# Nanobody substitutions against a putative pterin-4-alpha-carbinolamine dehydratase

The target is a putative pterin-4-alpha-carbinolamine dehydratase from Cystobacterineae.

Target sequence: MAYDRTLLTPQELQSFLAAHPQWRHEGEMLRRTYEAPSFLAGIEFVRRLAQVAEAHDHHPDIDIRWRKVSLALSTHDAGGITFRDPKLAAEADRLFAEVGSSEGPKGA

Starting nanobody, numbered sequentially: QVQLVESGGALVQPGGSLRLSCAASGFTDTPDLLRWYRQAPGKEREWVAGMEFDHGLTSYEDSVKGRFTISRDDARNTVYLQMNSLKPEDTAVYYCNVISRKMYWGQGTQVTVSS

Predicted starting complex, target first:
């Protein structure tokens, strides 16, 4: 089933950015760079994020440079930012907190 | 079947207050985004307020900010729009909108602000 493609209003987007100050709106995308405690922690973060992305059928751009993982999110078929983008961004933040909160991924 | 039913629209004097309600039923999924829209005669429907469901993060169109408040009561499956300091330009049909797996609309409730 096609998911709703209605763009966020500027105010909805600004409300998200104010509540999530490590995310930025740049080039019609939501962007954040994470610095993992190790390369393997960053890979585990990406692995978990990939499972969530597949489950939502909504996928970020992912760039990995050693311990730095950069995400960029938009809804291409809507031509901008929809609620799906902040939703996945919030999931990514939660997953990263799990991976980076101690000595590495739980249950790995 | 999913239903959204708005109520609370009325004729009110400038400076007055109203609370609109949007009763939701038939949902099987948790909503993602709750919104209010309005449409004045001869104008396009415009967004008024929104609430992200999971954390309750709210946002407002500039002309209503500080006067309108979106809220909800999960026990009653109801979304509210508290409207204070009403002005004649707030006159419109107000629509509830819920986004989950699909986008759902209510039938609207008329708000008229006039002497």
């Amino acid at each position: 089933m096609a998911y709703d493609r209605t763009l966020l209003t500027p105010q909805e987007l600004q409300s998200f950015l104010a509540a999530h100050p490590q995310w930025r709106h740049e080039g019609e995308m939501l962007r954040r760079t994470y610095e993992a405690p190790s390369f393997l922690a960053g890979i585990e973060f990406v692995r978990r994020l990939a499972q969530v992305a597949e489950a939502h059928d909504h996928h970020p751009d992912i760039d990995i440079r050693w311990r730095k993982v950069s995400l960029a999110l938009s809804t291409h078929d809507a031509g901008g930012i929809t609620f799906r983008d902040p939703k996945l961004a919030a999931e990514a933040d939660r997953l990263f907190a799990e991976v980076g909160s101690s000595e590495g991924p739980k249950g790995a | 079947q999913v239903q959204l039913v708005e109520s609370g629209g009325a004729l009110v004097q400038p400076g007055g207050s109203l609370r609109l309600s949007c009763a939701a039923s038939g949902f099987t999924d948790t909503p993602d985004l709750l919104r209010w829209y309005r449409q004045a005669p001869g104008k396009e429907r415009e967004w008024v307020a929104g609430m992200e469901f999971d954390h309750g993060l709210t946002s407002y169109e500039d002309s209503v900010k500080g006067r309108f408040t979106i809220s909800r009561d999960d026990a009653r499956n109801t979304v509210y729009l508290q409207m204070n300091s009403l002005k004649p330009e707030d006159t419109a049909v107000y629509y509830c909108n819920v986004i989950s797996r699909k986008m759902y609309w209510g039938q609207g409730t008329q708000v008229t602000v006039s002497s």

All structures and binding effects here are computed predictions, not measurements.

## R35M/G50I/S59N

The binder's R35 forms a salt bridge with target E12 and hydrogen-bonds to target L7's backbone. Binder G50 grazes target E12, and binder S59 rests against target Q11 and E12. How should this mutant rank against the reference, initially the starting design?

Result: Far below it in predicted binding.

No reliable pose emerges, so new contacts are unknown. Methionine cannot reproduce arginine's charge pairing, a plausible cost.

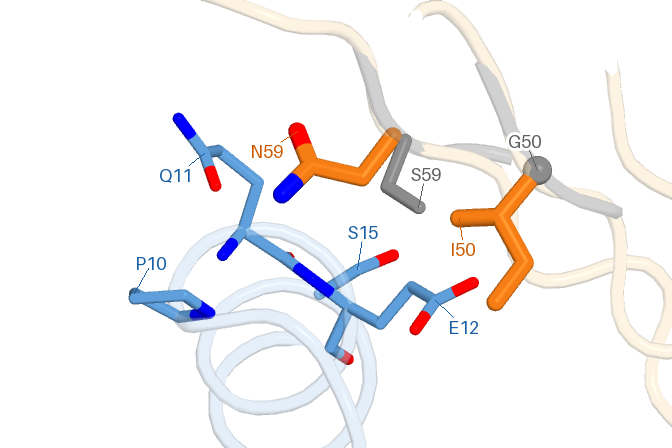
S59N and G50I overlaid on the reference pose near target Q11, E12 and S15, with old side chains gray, new ones orange and target residues blue. Dashes in these pictures mark polar contacts in a single prediction; the text follows the consensus of the predictions, so the two can differ.

## L33R/T58E/S59R

Binder L33 brushes target L8, E12 and F83. In CDR2, T58's backbone hydrogen-bonds to target S15, and S59 meets target Q11 and E12. Could these substitutions strengthen binding?

Result: No, predicted binding falls sharply.

The pose is uncertain. Long charged side chains may fit poorly here, even with an acidic target residue nearby.

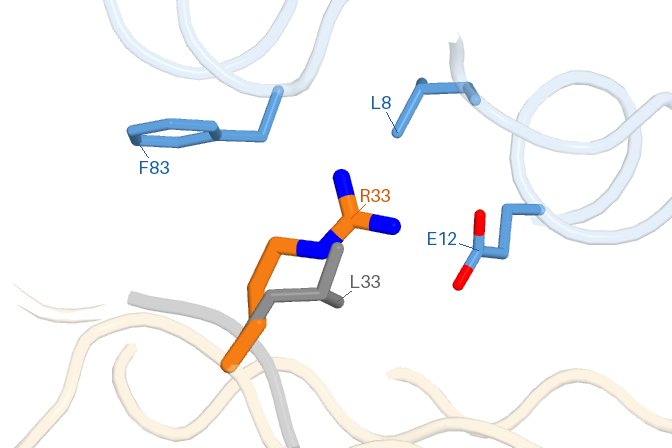
L33R overlaid on the reference pose near target L8, E12 and F83.

## D32L/I99F/R101M/K102Y

Binder D32 lies against target F83 and pairs with target K87. In CDR3, I99 contacts target D4 and F83, R101 skims target Y3 and D4, and K102 has no steady partner. Is this an upgrade?

Result: No, it is a large predicted downgrade.

The model finds no convincing placement. Leucine forfeits the salt bridge, which may contribute.

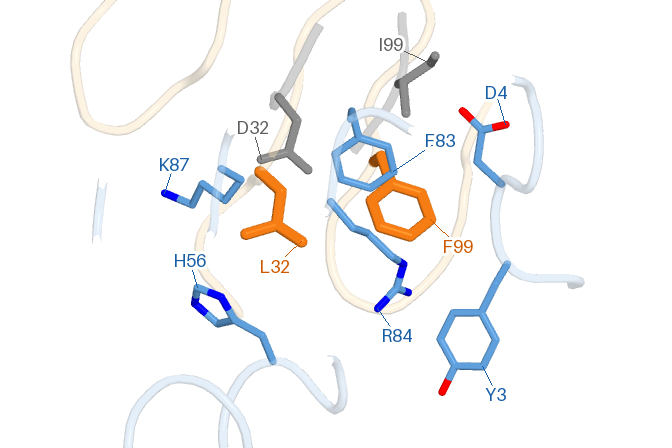
I99F and D32L near target D4, F83 and K87.

## R35N/S59A/S100N

Binder R35 holds target L7 and E12, binder S59 meets target Q11 and E12, and binder S100 grazes target F83. What happens to affinity?

Result: Predicted affinity drops steeply.

No dependable pose results. Asparagine is polar, but uncharged and probably too short to replace arginine.

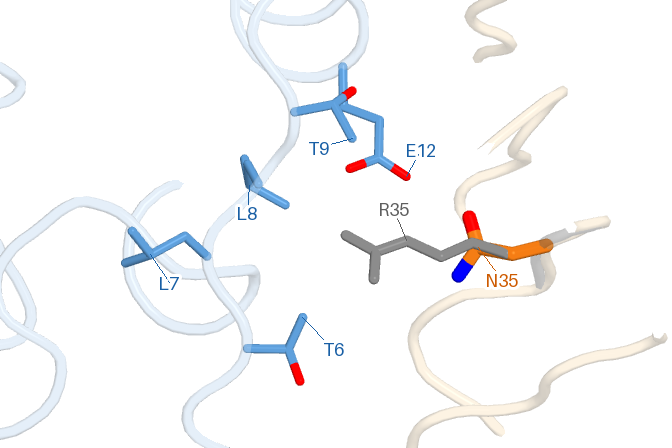
R35N overlaid on the reference pose near target L7 and E12.

## L57M/S59L/I99Y/R101H

The binder's L57 rests on target S15 and A19, and its S59 on target Q11 and E12. Its I99 contacts target D4 and F83, while its R101 skims target Y3 and D4. Does this combination favor binding?

Result: It strongly disfavors predicted binding.

Placement is unresolved. Larger side chains at binder positions 59 and 99 might crowd the interface.

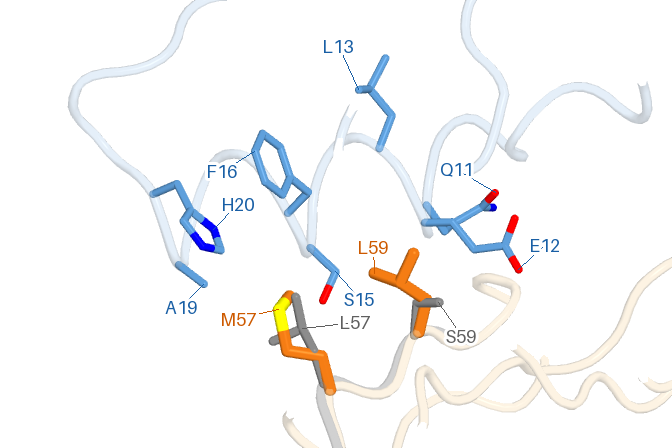
S59L and L57M overlaid on the reference pose near target E12, S15 and A19.

## D32V/I99W/R101K/K102R

Binder D32 and I99 share target F83, and also contact target K87 and D4, respectively. Binder R101 and K102 make little or no contact. Where should this mutant rank?

Result: Far below the reference in predicted binding.

The pose is unreliable. Both basic positions keep their charge, so the lost aspartate and bulky tryptophan are likelier causes.

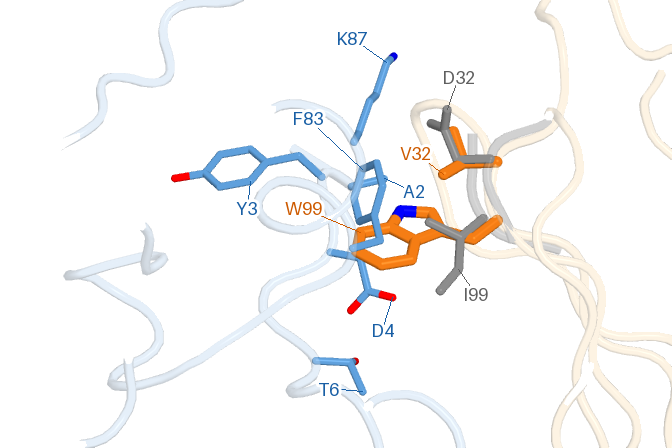
I99W and D32V near target D4, F83 and K87.

## R35N/I99M/S100I

Binder R35 links target L7 and E12. In CDR3, I99 contacts target D4 and F83, and S100 brushes the latter. Could this mutant bind more tightly?

Result: No, it is expected to bind far more weakly.

No clear pose emerges. Added hydrophobic surface apparently cannot offset the missing arginine, though the effects are inseparable.

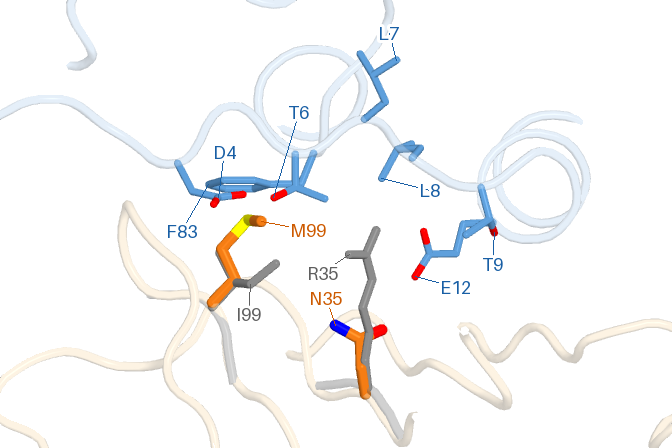
I99M and R35N overlaid on the reference pose near target D4, L7, E12 and F83.

## T58W/I99R/M103R

Binder T58 bonds to target S15 through its backbone. Binder I99 contacts target D4 and F83, and binder M103 rests on target T6. Is this a step up?

Result: No, it is a large predicted step down.

Arginines near target D4 look attractive, but no trustworthy pose supports such pairing. Their bulk, or tryptophan's, may interfere.

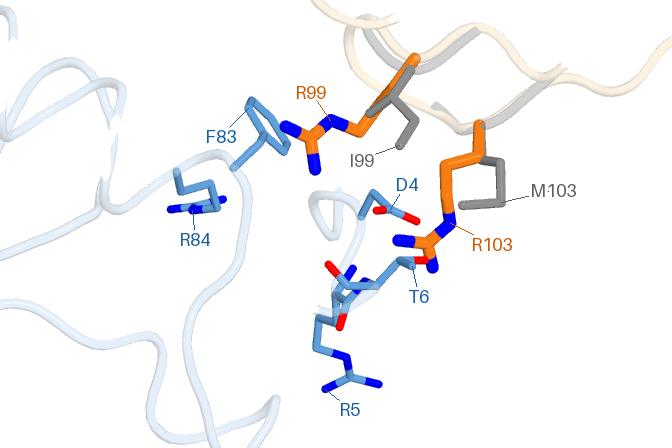
I99R and M103R overlaid on the reference pose near target D4, T6 and F83.

## D32G/R35S/I99M/S100T

In CDR1, D32 and R35 form salt bridges to target K87 and E12, respectively. Binder I99 contacts target D4 and F83, and binder S100 grazes target F83. How does affinity respond?

Result: Predicted affinity falls greatly.

The binder has no settled placement. Removing both salt bridges is a plausible explanation.

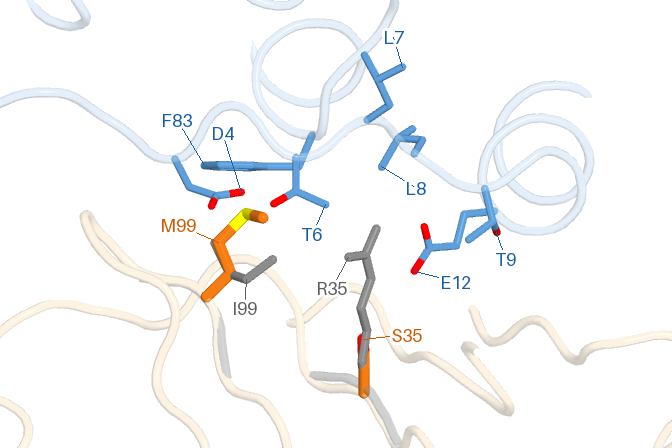
I99M and R35S overlaid on the reference pose near target D4, L7, E12 and F83.

## D29G/I99H/M103E

Binder D29 has no steady partner, binder I99 contacts target D4 and F83, and binder M103 rests on target T6. Do these substitutions help or hinder?

Result: They help predicted binding, and this mutant becomes the reference.

Binder H99 hydrogen-bonds to target D4 and packs against it and T6, giving up target F83. A compact hydrogen-bond donor may suit this polar patch. Binder G29 makes no lasting contact, and binder E103 sits near target D4's like charge, so not every substitution need be beneficial.

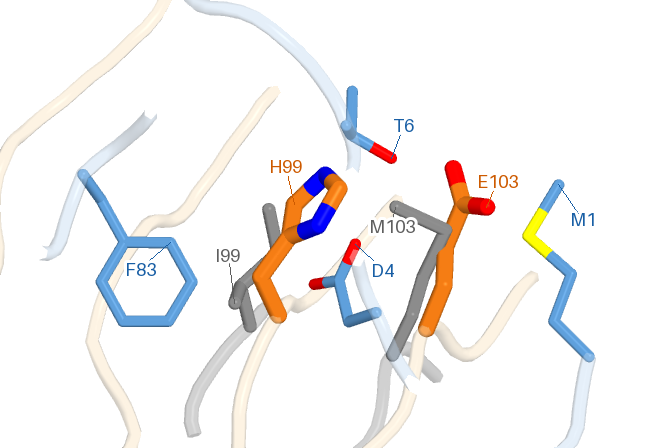
I99H and M103E near target D4, T6 and F83.

## R35Q/S100L/E103V

Binder R35 holds target L7 and E12. In CDR3, S100 brushes target D4 and F83, and E103 lies near that same aspartate. How should this mutant rank?

Result: Far below the reference in predicted binding.

No credible pose appears. Any relief from charge repulsion may be outweighed by glutamine's inability to form arginine's salt bridge.

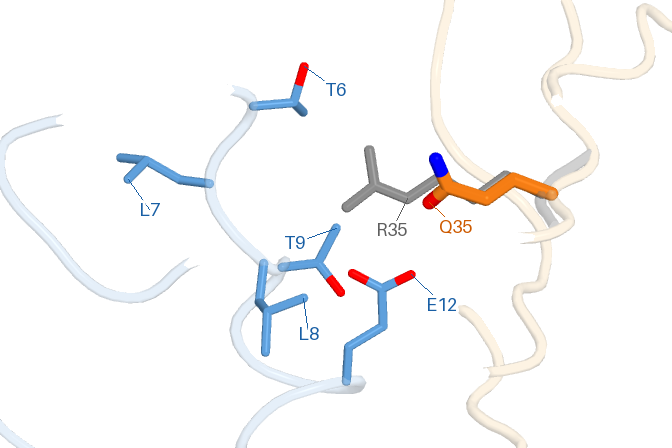
R35Q overlaid on the reference pose near target L7 and E12.

## E52L/T58P/K102R

Binder E52 lacks a steady partner, binder T58's backbone bonds to target S15, and binder K102 skims target M1, A2 and D4. Could these substitutions boost binding?

Result: Yes, predicted binding improves, making this the reference.

Binder L52 packs against target F83 and P86, suggesting a gain from covering nonpolar surface. Binder P58 retains the backbone bond, presumably through its carbonyl, since proline has no amide hydrogen. Binder R102 only grazes target D4.

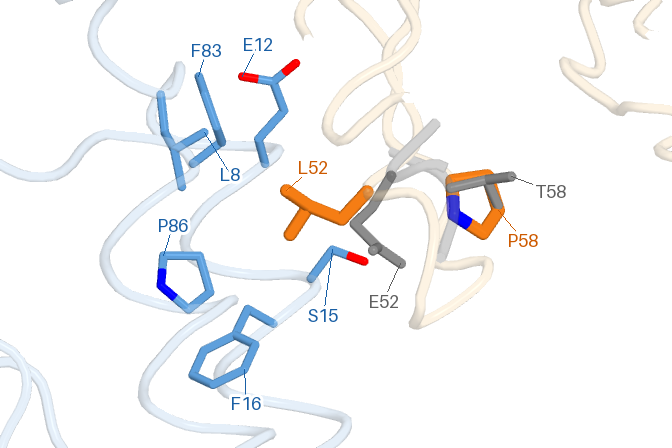
E52L and T58P near target S15, F83 and P86.

## L34V/D54E/H55L/L57I

Binder L34 and D54 make no steady contacts. In CDR2, H55 rests on target F16 and H20, and L57 on target S15 and A19. Is this an upgrade?

Result: Yes, it is a predicted upgrade and becomes the reference.

Binder L55 covers target F16, P86 and A90, while binder I57 adds target F16 to its position's contacts. Binder S59 gains hydrogen bonds to target S15 and Q11's backbone. Closer nonpolar packing and these bonds probably help together.

Binder V34 still has no steady partner, and binder E54 brushes target K87. Binder D32 loses its packing against that lysine but keeps the salt bridge.

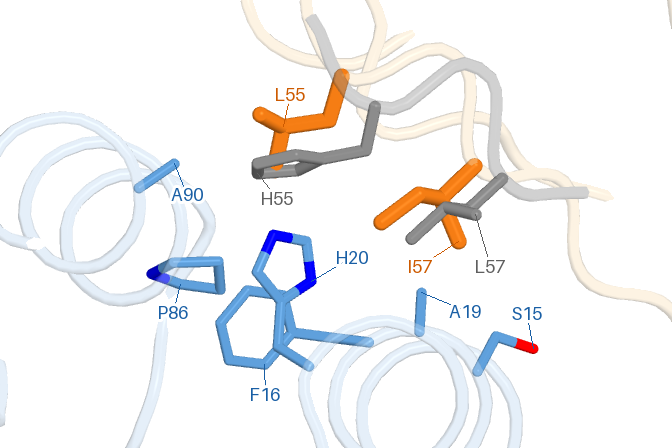
L57I and H55L near target F16, A19, P86 and A90.

## T30P/L33F/R101G

Binder T30 has no steady contact, binder L33 lies against target F83, and binder R101 skims target D4. What does this combination do to affinity?

Result: Predicted affinity stays about level, and the reference is retained.

Binder F33 adds target T6, binder G101 grazes target A2 and D4, and binder P30 finds no partner. Target K87's salt bridge shifts from binder D32 to E54. Binder W47 loses its hydrogen bond to target E12, and binder L55 leaves target A90. Gains and losses may cancel.

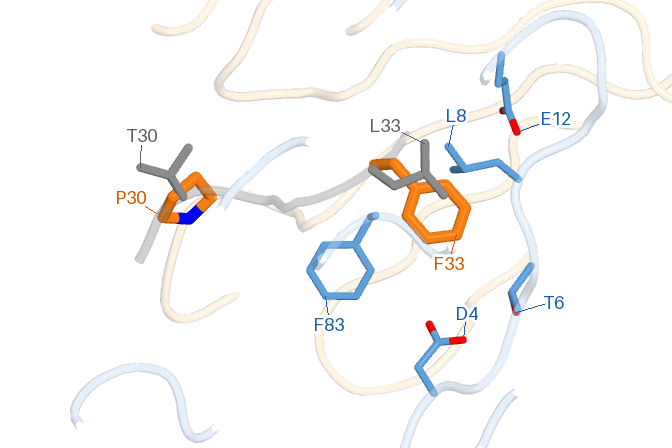
L33F and T30P near target T6 and F83.

## R35I/S59N/R101Y

Binder R35 links target L7 and E12. Binder S59 meets target E12 and hydrogen-bonds to target Q11 and S15, while binder R101 skims target D4. Is binding favored or disfavored?

Result: Predicted binding is strongly disfavored.

The pose is indeterminate. Isoleucine lacks arginine's polar group, and asparagine may not fit serine's space.

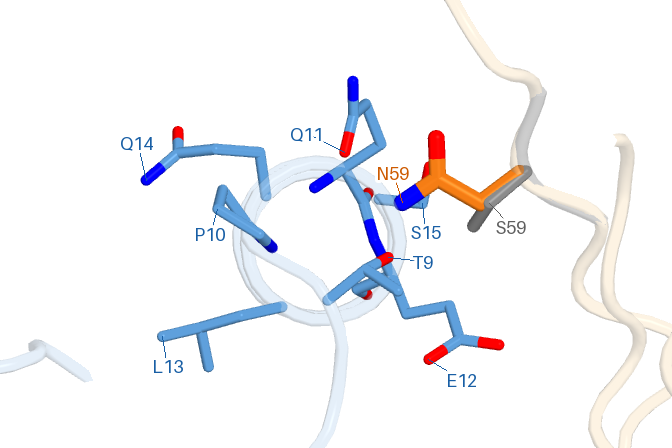
S59N overlaid on the reference pose near target Q11, E12 and S15.

## R35Y/L52G/E103N

Binder R35 holds target L7 and E12, binder L52 covers target F16, F83 and P86, and binder E103 brushes target D4 and T6. Where should this mutant rank?

Result: Far below the reference in predicted binding.

No reliable pose emerges. Tyrosine lacks the positive charge and glycine removes the nonpolar side chain, so both may contribute.

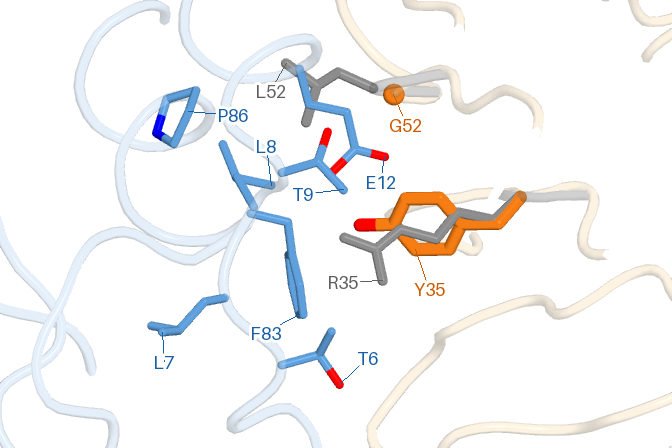
R35Y and L52G overlaid on the reference pose near target L7, E12, F83 and P86.

## What the target wants from a binder

The best design combines D29G/I99H/M103E, E52L/T58P/K102R and L34V/D54E/H55L/L57I. Its predicted binding far exceeds the start's, with a confidently modelled interface.

Final sequence: QVQLVESGGALVQPGGSLRLSCAASGFTGTPDLVRWYRQAPGKEREWVAGMLFELGIPSYEDSVKGRFTISRDDARNTVYLQMNSLKPEDTAVYYCNVHSRREYWGQGTQVTVSS

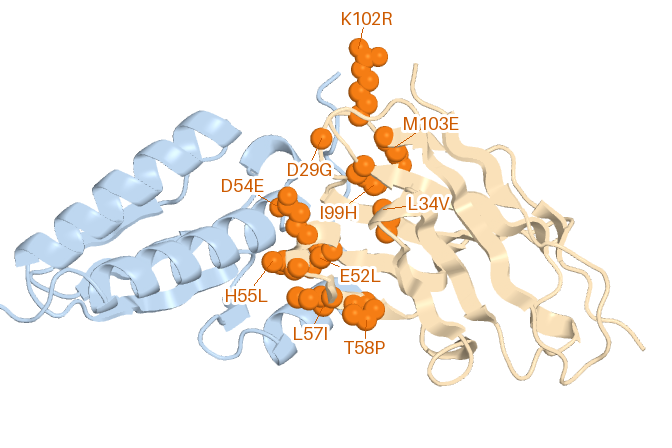
The final complex, with the target pale blue, the binder pale orange and side chains differing from the start as orange spheres.

The predictions favor keeping the binder's R35 for target L7 and E12, its framework W47 for target T9, Q11 and E12, and its small, polar S59 for target Q11 and S15. Every mutant replacing binder R35 or S59 fares far worse, although none changes either alone.

They also favor aliphatic side chains at binder positions 33, 52, 55 and 57, covering the target's F16, A19, F83, P86 and A90. Binder P58 preserves a backbone bond to target S15, binder H99 offers a hydrogen bond to target D4, and a binder carboxylate, here D32, complements target K87.

The predictions argue against removing these salt bridges, enlarging binder position 59, or placing large hydrophobic residues or arginine at binder position 99. Because substitutions always come in groups, each preference remains an inference.